The site on this target, a response regulatory domain-containing protein from Flavobacterium, posed a problem of mixed chemistry. Its helices exposed aliphatic side chains beside long, positively charged ones, while the neighbouring loops offered a proline, backbone groups and further polar residues. A binder had to cover the nonpolar surface without stranding the polar groups around it. All structures and binding effects described here were computed rather than measured, and may be mistaken.

The target sequence was: MPVRHVFIVDDDPIAVMIMKRLIAKSDFHPSPMPFENGLTVLNHLKGIYTPADQYVIFLDINMPVMNGWEFLDAITDFADTGNTIVFLVTSSTDEADRVRSEQYSLVARYLSKPVSVAALEELKGSVQ

The starting binder, a nanobody, was: EVQLVESGGGLVQAGGSLRLSCVASGIDVSDDIIAWYRQPPGNERDWVATIYRDYTYYADSVKGRFTVSRDNAKNTLYLQMNSLEPEDTATYYCWDNFSEIWGQGTLVTVSS

Here is the predicted structure of the unmutated complex.
Amino acid sequence: MPVRHVFIVDDDPIAVMIMKRLIAKSDFHPSPMPFENGLTVLNHLKGIYTPADQYVIFLDINMPVMNGWEFLDAITDFADTGNTIVFLVTSSTDEADRVRSEQYSLVARYLSKPVSVAALEELKGSVQ
Amino acid sequence: EVQLVESGGGLVQAGGSLRLSCVASGIDVSDDIIAWYRQPPGNERDWVATIYRDYTYYADSVKGRFTVSRDNAKNTLYLQMNSLEPEDTATYYCWDNFSEIWGQGTLVTVSS
């Protein structure tokens, strides 16, 4: 059976706690795994990535060490839209960031913080 | 039914302080994700702050000046706004994430 991995990638521990609560409230996944920047999640993903599993990544853009854009560039070489979906979650209101996100096939949605429970319920339907 | 009622808005001079209230019914503010937004005249709504249990999260433009708090016995949220500037002029709304209900808003005007 395919395993679904849900990652929360955000350097703000408060944002992580809120996203965990939203994921629980929407019944999106029972045990999302948090990461504090793009590098920590990239290293984890490289160690476990298999085409047989599914990956859903809630990805903040602005992070130290490796930001969300740098992470997206790094995974594009091996991750496939058939089993990997990224939801960008950001406080940015810059239209250039929205337009840039459209250049990544792995990015299914660009979401403004704070994310609503209804948005997660809608996204849950799209990853079934 | 879920209702959110904001109050405490008014006219204040630059550098002043104001405390807004958001009285909730139909939800338990102690375990919901609730946010303050503001809509400056002629502009889109902007996120201001979020509270979940004892966790608070703020927009960069208000960090250090605004504080969100909660009184669970009154099922009420507060937004303490200090060091107000004319650009803080807006209608302030509270919003409940789980129900997606908005309050009607309370107008804050900061004069220079």

Residues were numbered sequentially along each chain, not by an antibody scheme. In the starting model, the binder's CDR1 and CDR2 lay mainly against the target helix bearing Ile14, Met17, Ile18, Arg21 and Leu22. CDR3 reached both this helix and the target segment from Val115 to Ala118, while framework residues Tyr37 and Trp47 rested on the target's Pro114. Each trial was compared with the best design up to that point, termed the template.

In the first trial, the binder with Asn97→Arg was predicted to bind less avidly than the template. Asn97, in CDR3, had hydrogen-bonded to the backbone of the target's Val115 and Val117 and lain against Ser116, whereas the variant could not be placed with confidence. A short amide can both donate and accept hydrogen bonds at close range, an arrangement that the long, charged arginine probably could not reproduce.

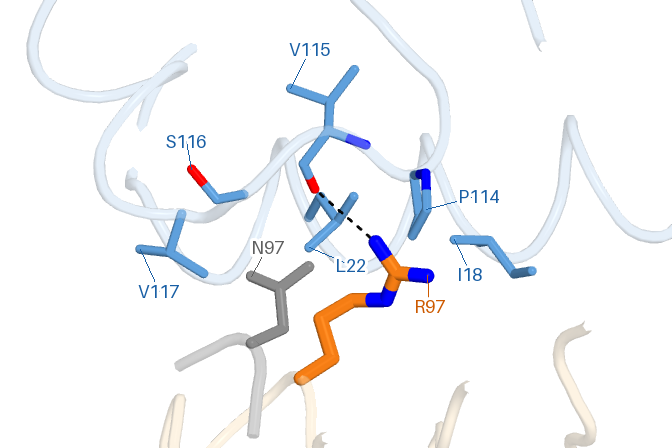
Asn97→Arg near the target's Val115, Ser116 and Val117, with the old side chain in gray, the new one in orange and target residues in blue. The close-ups each come from a single predicted structure, whose polar contacts are dashed; the text follows the consensus of the predictions, so the two can differ.

For Asp31→Lys + Asn97→Gln, the predicted change in binding was a decrease. Asp31, in CDR1, had formed a salt bridge with the target's Arg21, and lysine would put a like charge there. Glutamine kept the amide of Asn97 but extended it by a methylene, perhaps too far for the backbone hydrogen bonds. No reliable pose emerged, and either mutation could have been responsible.

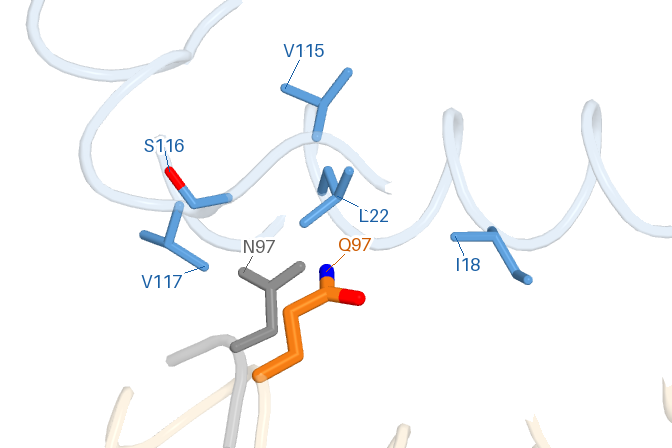
Asn97→Gln beside the target's Val115, Ser116 and Val117.

Modelled affinity after Asp31→Glu + Thr56→Trp stood below that of the template. Glutamate preserved the charge that had paired with Arg21, though on a longer arm, while tryptophan added a bulky ring at a CDR2 position that had only grazed the target's Ile14. The variant's placement was uncertain, and the former contacts did not show which mutation mattered.

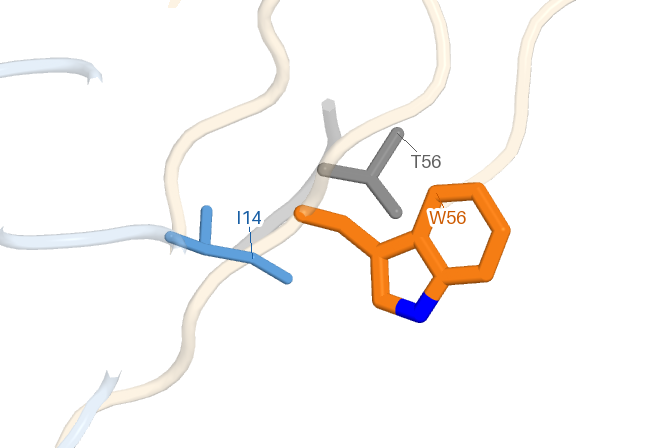
Thr56→Trp and the target's Ile14.

The Tyr55→Arg + Phe98→Met variant was predicted to bind worse and was dropped. Tyr55 in CDR2 had covered the target's Ile14 and Met17, and Phe98 in CDR3 had lain against Arg21, Lys25 and Val117. Exchanging both rigid rings for flexible chains, one of them charged, plausibly weakened the packing at two places, and no dependable pose was obtained.

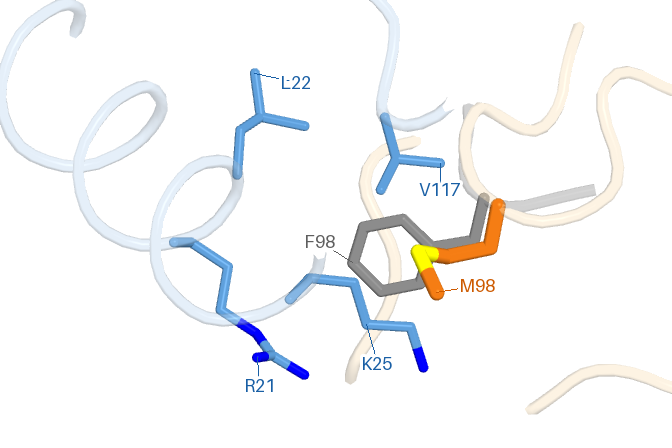
Phe98→Met, superimposed on the earlier design's pose, with the target's Arg21, Leu22, Lys25 and Val117.

With Ile33→Phe, binding was expected to decrease relative to the template. Ile33, in CDR1, had nestled against the target's Ile18, Arg21 and Leu22, but the variant had no well-defined position on the target. Since phenylalanine was also hydrophobic, its greater size and flat shape were the likelier difficulty.

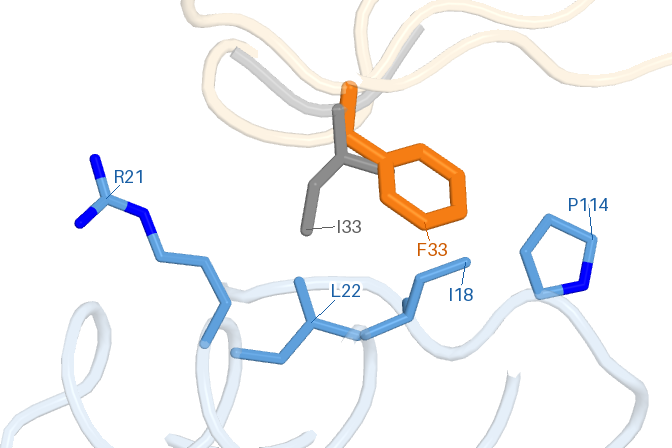
Ile33→Phe among the target's Ile18, Arg21, Leu22 and Pro114.

Under Asp31→Lys + Tyr55→Phe + Phe98→Arg, predicted affinity went down. Phenylalanine retained the ring that had covered Ile14 and Met17. The other mutations replaced the salt bridge to Arg21, and the ring beside Arg21 and Lys25, with positive charges. Repulsion was a reasonable inference, although the mutations were not separated and the complex was not confidently modelled.

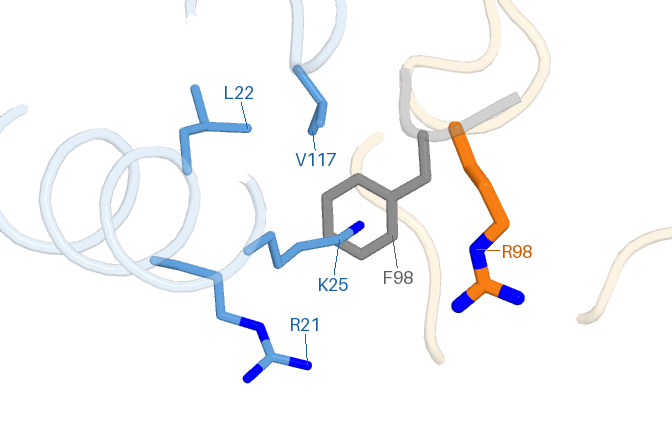
Phe98→Arg with the target's Arg21, Leu22, Lys25 and Val117.

The binder with Tyr52→Gln + Tyr57→Gln + Glu100→Leu was expected to bind less avidly than the template. In CDR2, Tyr52 had touched the target's Ile18 and Arg21, hydrogen-bonding to the latter, and Tyr57 had touched Asp12, Ile14 and Lys113, hydrogen-bonding to the lysine. Glu100 in CDR3 had hydrogen-bonded to Ser116 and contacted Ala118. Two rings and a carboxylate were thus removed together, and the unresolved pose left their individual effects unknown.

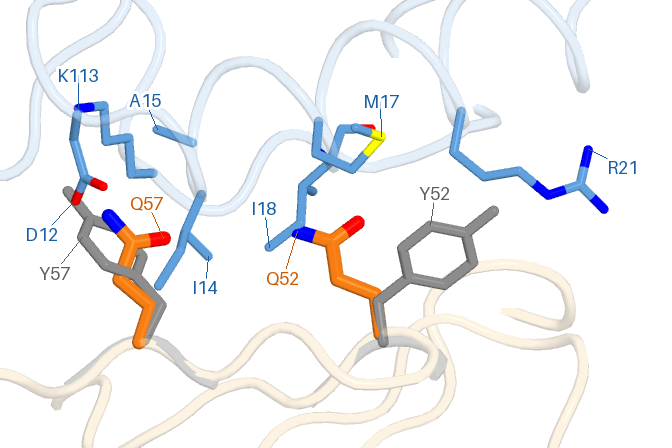
Tyr57→Gln + Tyr52→Gln, superimposed on the earlier design's pose, near the target's Asp12, Ile14, Ile18, Arg21 and Lys113.

For Tyr52→Ile alone, the computed change in binding was a decrease. The tyrosine's contacts with Ile18 and Arg21 gave way to an uncertain pose. Hydrophobicity by itself was apparently insufficient, as the short, branched isoleucine lacked the reach, the flat face and the hydroxyl of tyrosine.

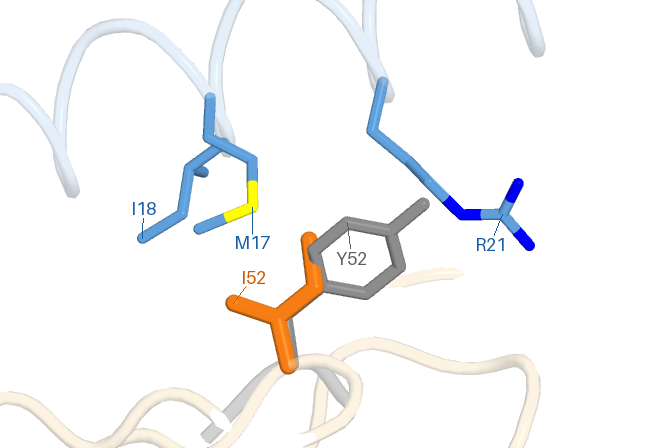
Tyr52→Ile beside the target's Met17, Ile18 and Arg21.

Predicted affinity after Ile33→Val stood above that of the template, and this variant became the new template. Valine kept the contacts with the target's Ile18 and Leu22 but no longer touched Arg21. Taken with the phenylalanine result, this suggested a confined space in which one carbon fewer let the surrounding surfaces settle together more easily.

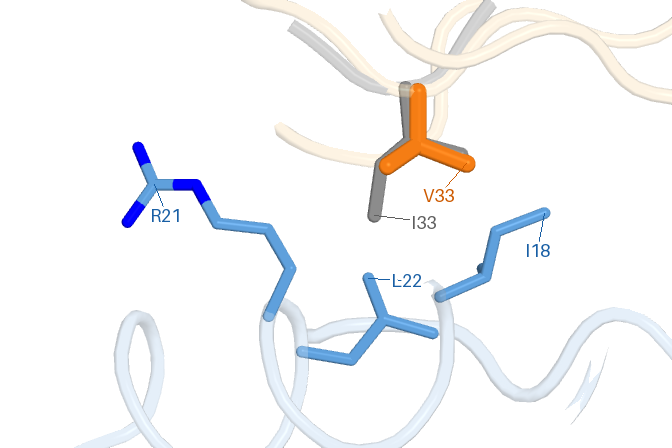
Ile33→Val with the target's Ile18, Arg21 and Leu22.

The Val33→Gln variant was predicted to bind far worse and was set aside. Valine had faced two aliphatic side chains, Ile18 and Leu22, neither of which could hydrogen-bond to an amide. No credible pose was found, consistent with a position that preferred a residue both small and nonpolar.

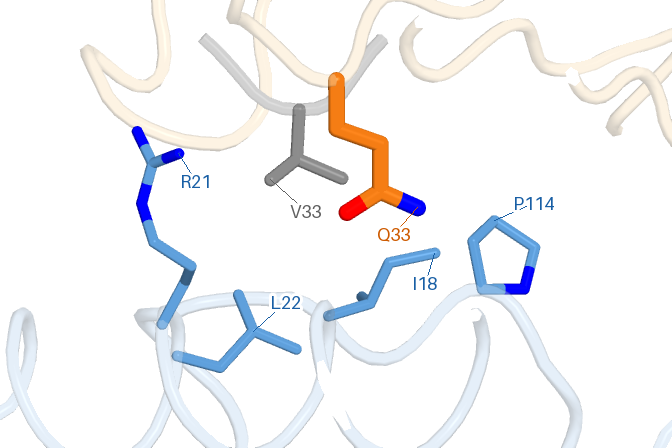
Val33→Gln among the target's Ile18, Arg21, Leu22 and Pro114.

Once Tyr52→Arg + Tyr55→Phe + Phe98→Leu were introduced, binding was expected to fall far below that of the template. Arginine brought a positive charge to where Tyr52 had bonded with the target's Arg21. Leucine offered less surface than Phe98, which by now contacted Leu22 as well as Arg21, Lys25 and Val117. Position 55, over Ile14 and Met17, lost only a hydroxyl. The first two explanations seemed the more plausible, but none was isolated and the pose was unreliable.

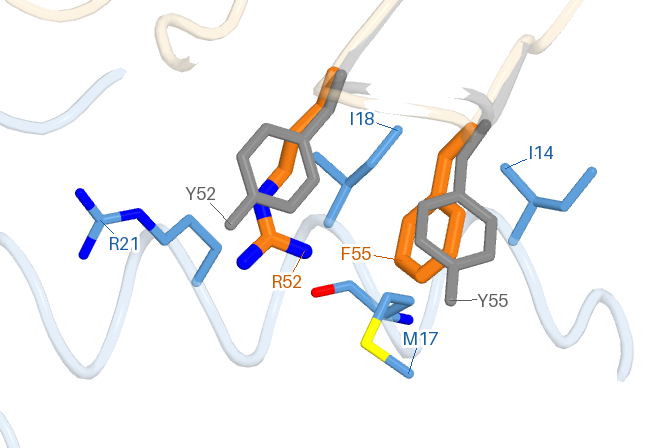
Tyr52→Arg + Tyr55→Phe, superimposed on the earlier design's pose, with the target's Ile14, Met17, Ile18 and Arg21.

Under Tyr57→His + Glu100→Asp, predicted affinity went up, and both mutations were carried forward. In the template, Tyr57 had come to lie on the target's Ile14, Ala15 and Ile18. The smaller histidine kept Ile14 and formed a hydrogen bond with Asp12. The shortened acid at position 100 lost its hydrogen bond to Ser116 and only brushed Ala118, and the binder's Val33 lost contact with Ile18. The new bond may have helped, but the contacts alone did not account for the gain.

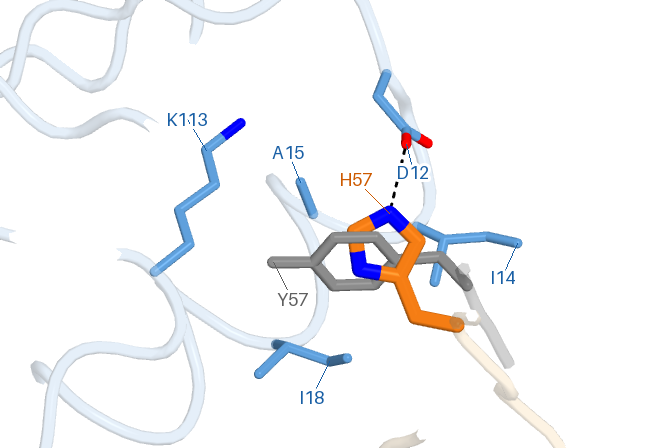
Tyr57→His near the target's Asp12, Ile14, Ala15, Ile18 and Lys113.

The binder with Asp31→Tyr + Thr56→Phe + His57→Met was predicted to bind more avidly than the template, which it replaced. Tyr31 made no stable contact in place of the salt bridge to Arg21, and Phe56, like threonine, only skimmed Ile14. Met57 gave up the bond to Asp12 but spread across Ile14, Ala15 and Ile18, a patch suited to a flexible nonpolar chain. The binder's Tyr52 also gained packing against Met17 and Ile18 while losing its hydrogen bond to Arg21. Broader hydrophobic coverage was the likely benefit, though no single mutation could be credited.

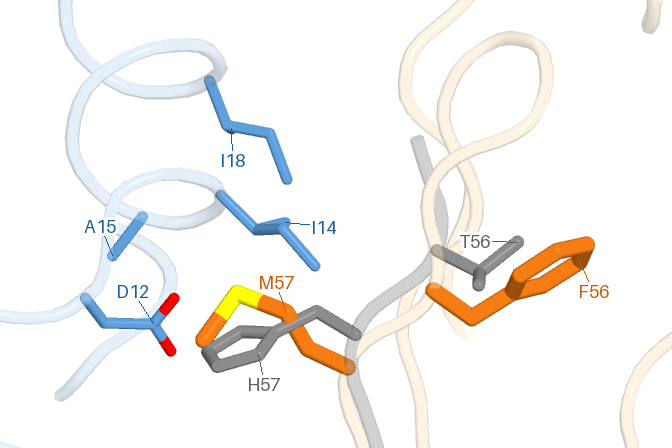
His57→Met + Thr56→Phe with the target's Asp12, Ile14, Ala15 and Ile18.

For Tyr52→Gln + Asn97→Leu, the predicted change in binding was a large decrease. Glutamine removed the ring that had spanned Met17, Ile18 and Arg21. Leucine resembled asparagine in size, but its side chain could not hydrogen-bond to the backbone of Val115 and Val117. Either loss might have explained why the variant found no settled position.

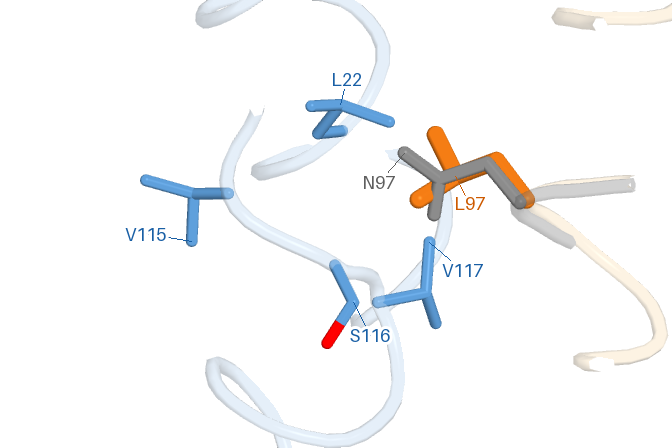
Asn97→Leu, superimposed on the earlier design's pose, with the target's Leu22, Val115, Ser116 and Val117.

Computed affinity after Tyr31→Asp stood above that of the template, so the restored aspartate was retained. Neither residue held a steady contact with the target, and the original salt bridge did not return. Direct contacts therefore offered no explanation, although a negative charge near the basic face of the helix may have been favourable at longer range.

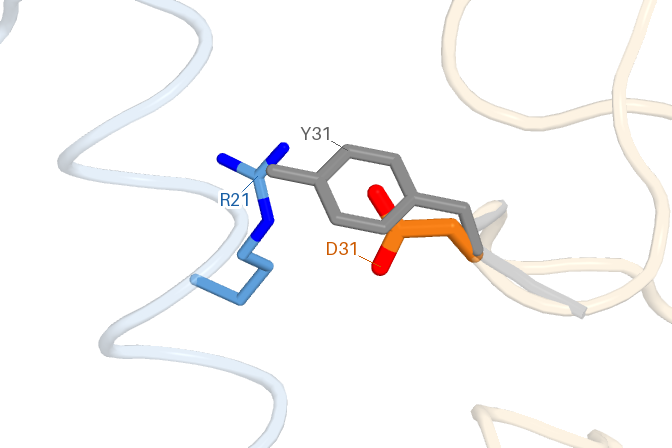
Tyr31→Asp and the target's Arg21.

The Tyr55→Ile + Trp95→Leu + Phe98→Tyr variant was predicted to bind far worse and was discarded. Smaller aliphatic residues replaced Tyr55, over Ile14 and Met17, and Trp95 of CDR3, against Ser116. Tyrosine at position 98 added a hydroxyl to a ring bordered by Leu22 and Val117. Lost packing or a poorly accommodated hydroxyl could each have contributed, but no trustworthy pose was available to distinguish them.

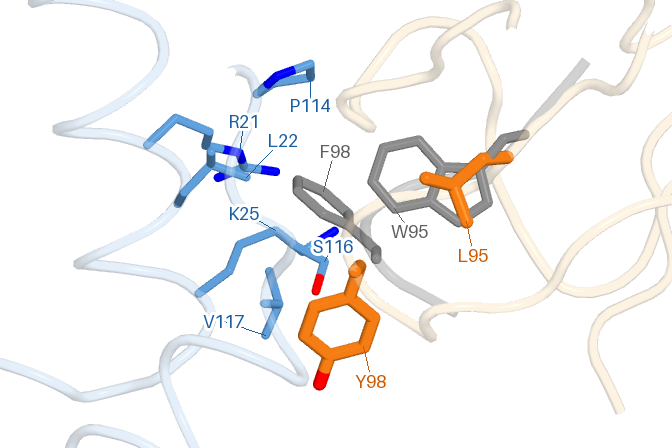
Phe98→Tyr + Trp95→Leu near the target's Arg21, Leu22, Lys25, Pro114, Ser116 and Val117.

With Phe98→Arg alone, binding was expected to decrease sharply relative to the template. Phenylalanine had packed against Arg21, Leu22, Lys25 and Val117, whereas arginine made only glancing contact with Lys25. Elsewhere, the binder's Trp47 reached Ser91, Trp95 reached Pro114 and Tyr52 regained its bond to Arg21, while Met57 left Ile18. These shifts apparently could not compensate for vacating a hydrophobic site and placing a cation between two others.

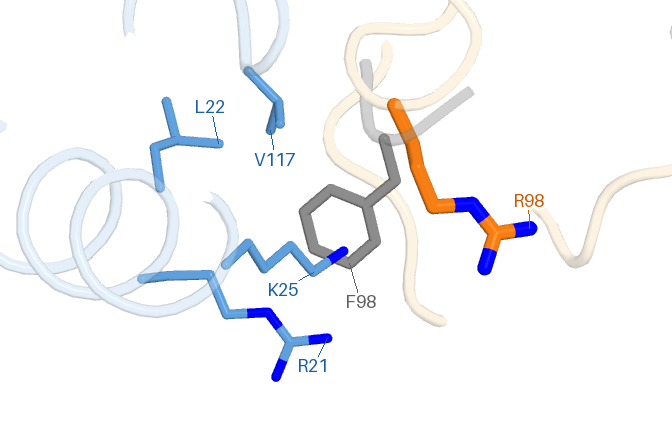
Phe98→Arg beside the target's Arg21, Leu22, Lys25 and Val117.

Under Phe56→Thr + Asn97→Arg + Asp100→Glu, predicted affinity went down steeply, and the pose became indeterminate. Positions 56 and 100, which had only lightly touched Ile14 and Ala118, returned to their starting residues. Arginine again displaced the amide that bonded to the backbone of Val115 and Val117. Having been unfavourable by itself in the first trial, it was the most probable cause.

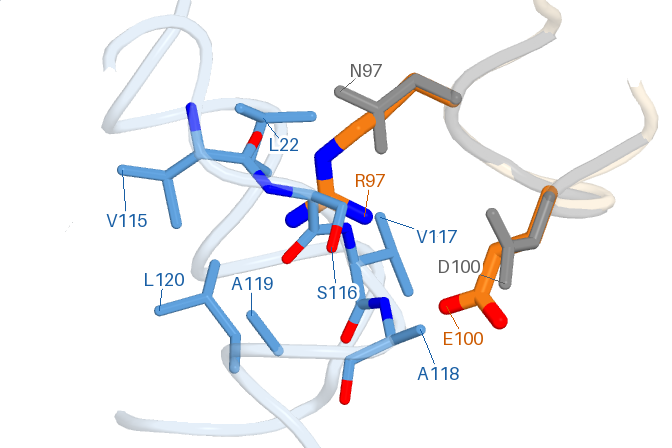
Asn97→Arg + Asp100→Glu, superimposed on the earlier design's pose, along the target's Val115 to Leu120.

The best design overall was therefore the template established by Tyr31→Asp. It differed from the start by Ile33→Val + Thr56→Phe + Tyr57→Met + Glu100→Asp, had a confidently modelled interface, and was predicted to bind far better than the starting nanobody.

Its sequence was: EVQLVESGGGLVQAGGSLRLSCVASGIDVSDDVIAWYRQPPGNERDWVATIYRDYFMYADSVKGRFTVSRDNAKNTLYLQMNSLEPEDTATYYCWDNFSDIWGQGTLVTVSS

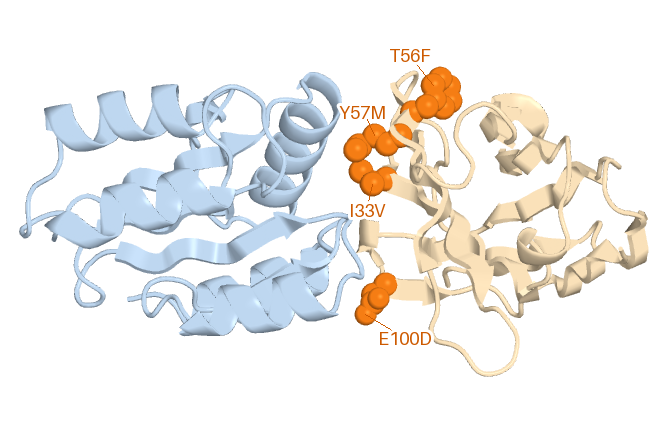
The whole final complex, with the target in pale blue, the binder in pale orange and side chains differing from the start as orange spheres.

Taken together, the predictions favoured close nonpolar coverage of the target helix, combined with a precise polar attachment to the adjoining backbone. On the binder, position 33 was best served by a small aliphatic residue against the target's Ile18 and Leu22, and position 98 by phenylalanine among Arg21, Leu22, Lys25 and Val117. Tyr52 covered Met17, Ile18 and Arg21, and Asn97 supplied the hydrogen bonds to Val115 and Val117. Met57 suited the Ile14, Ala15 and Ile18 patch, although it was never tested alone. Tyr55 over Ile14 and Met17, Trp95 on Ser116 and Trp47 on Pro114 completed the interface, but the first two were changed only in combinations and the last not at all. Positions 31, 56 and 100 were peripheral, with aspartate preferred to tyrosine at 31, and the initial side-chain bonds to Arg21, Lys113 and Ser116 appeared dispensable. The predictions argued against bulk or polarity at 33, loss of the ring at 52, replacement of the short amide at 97, and positive charge facing Arg21 and Lys25, most clearly at 98.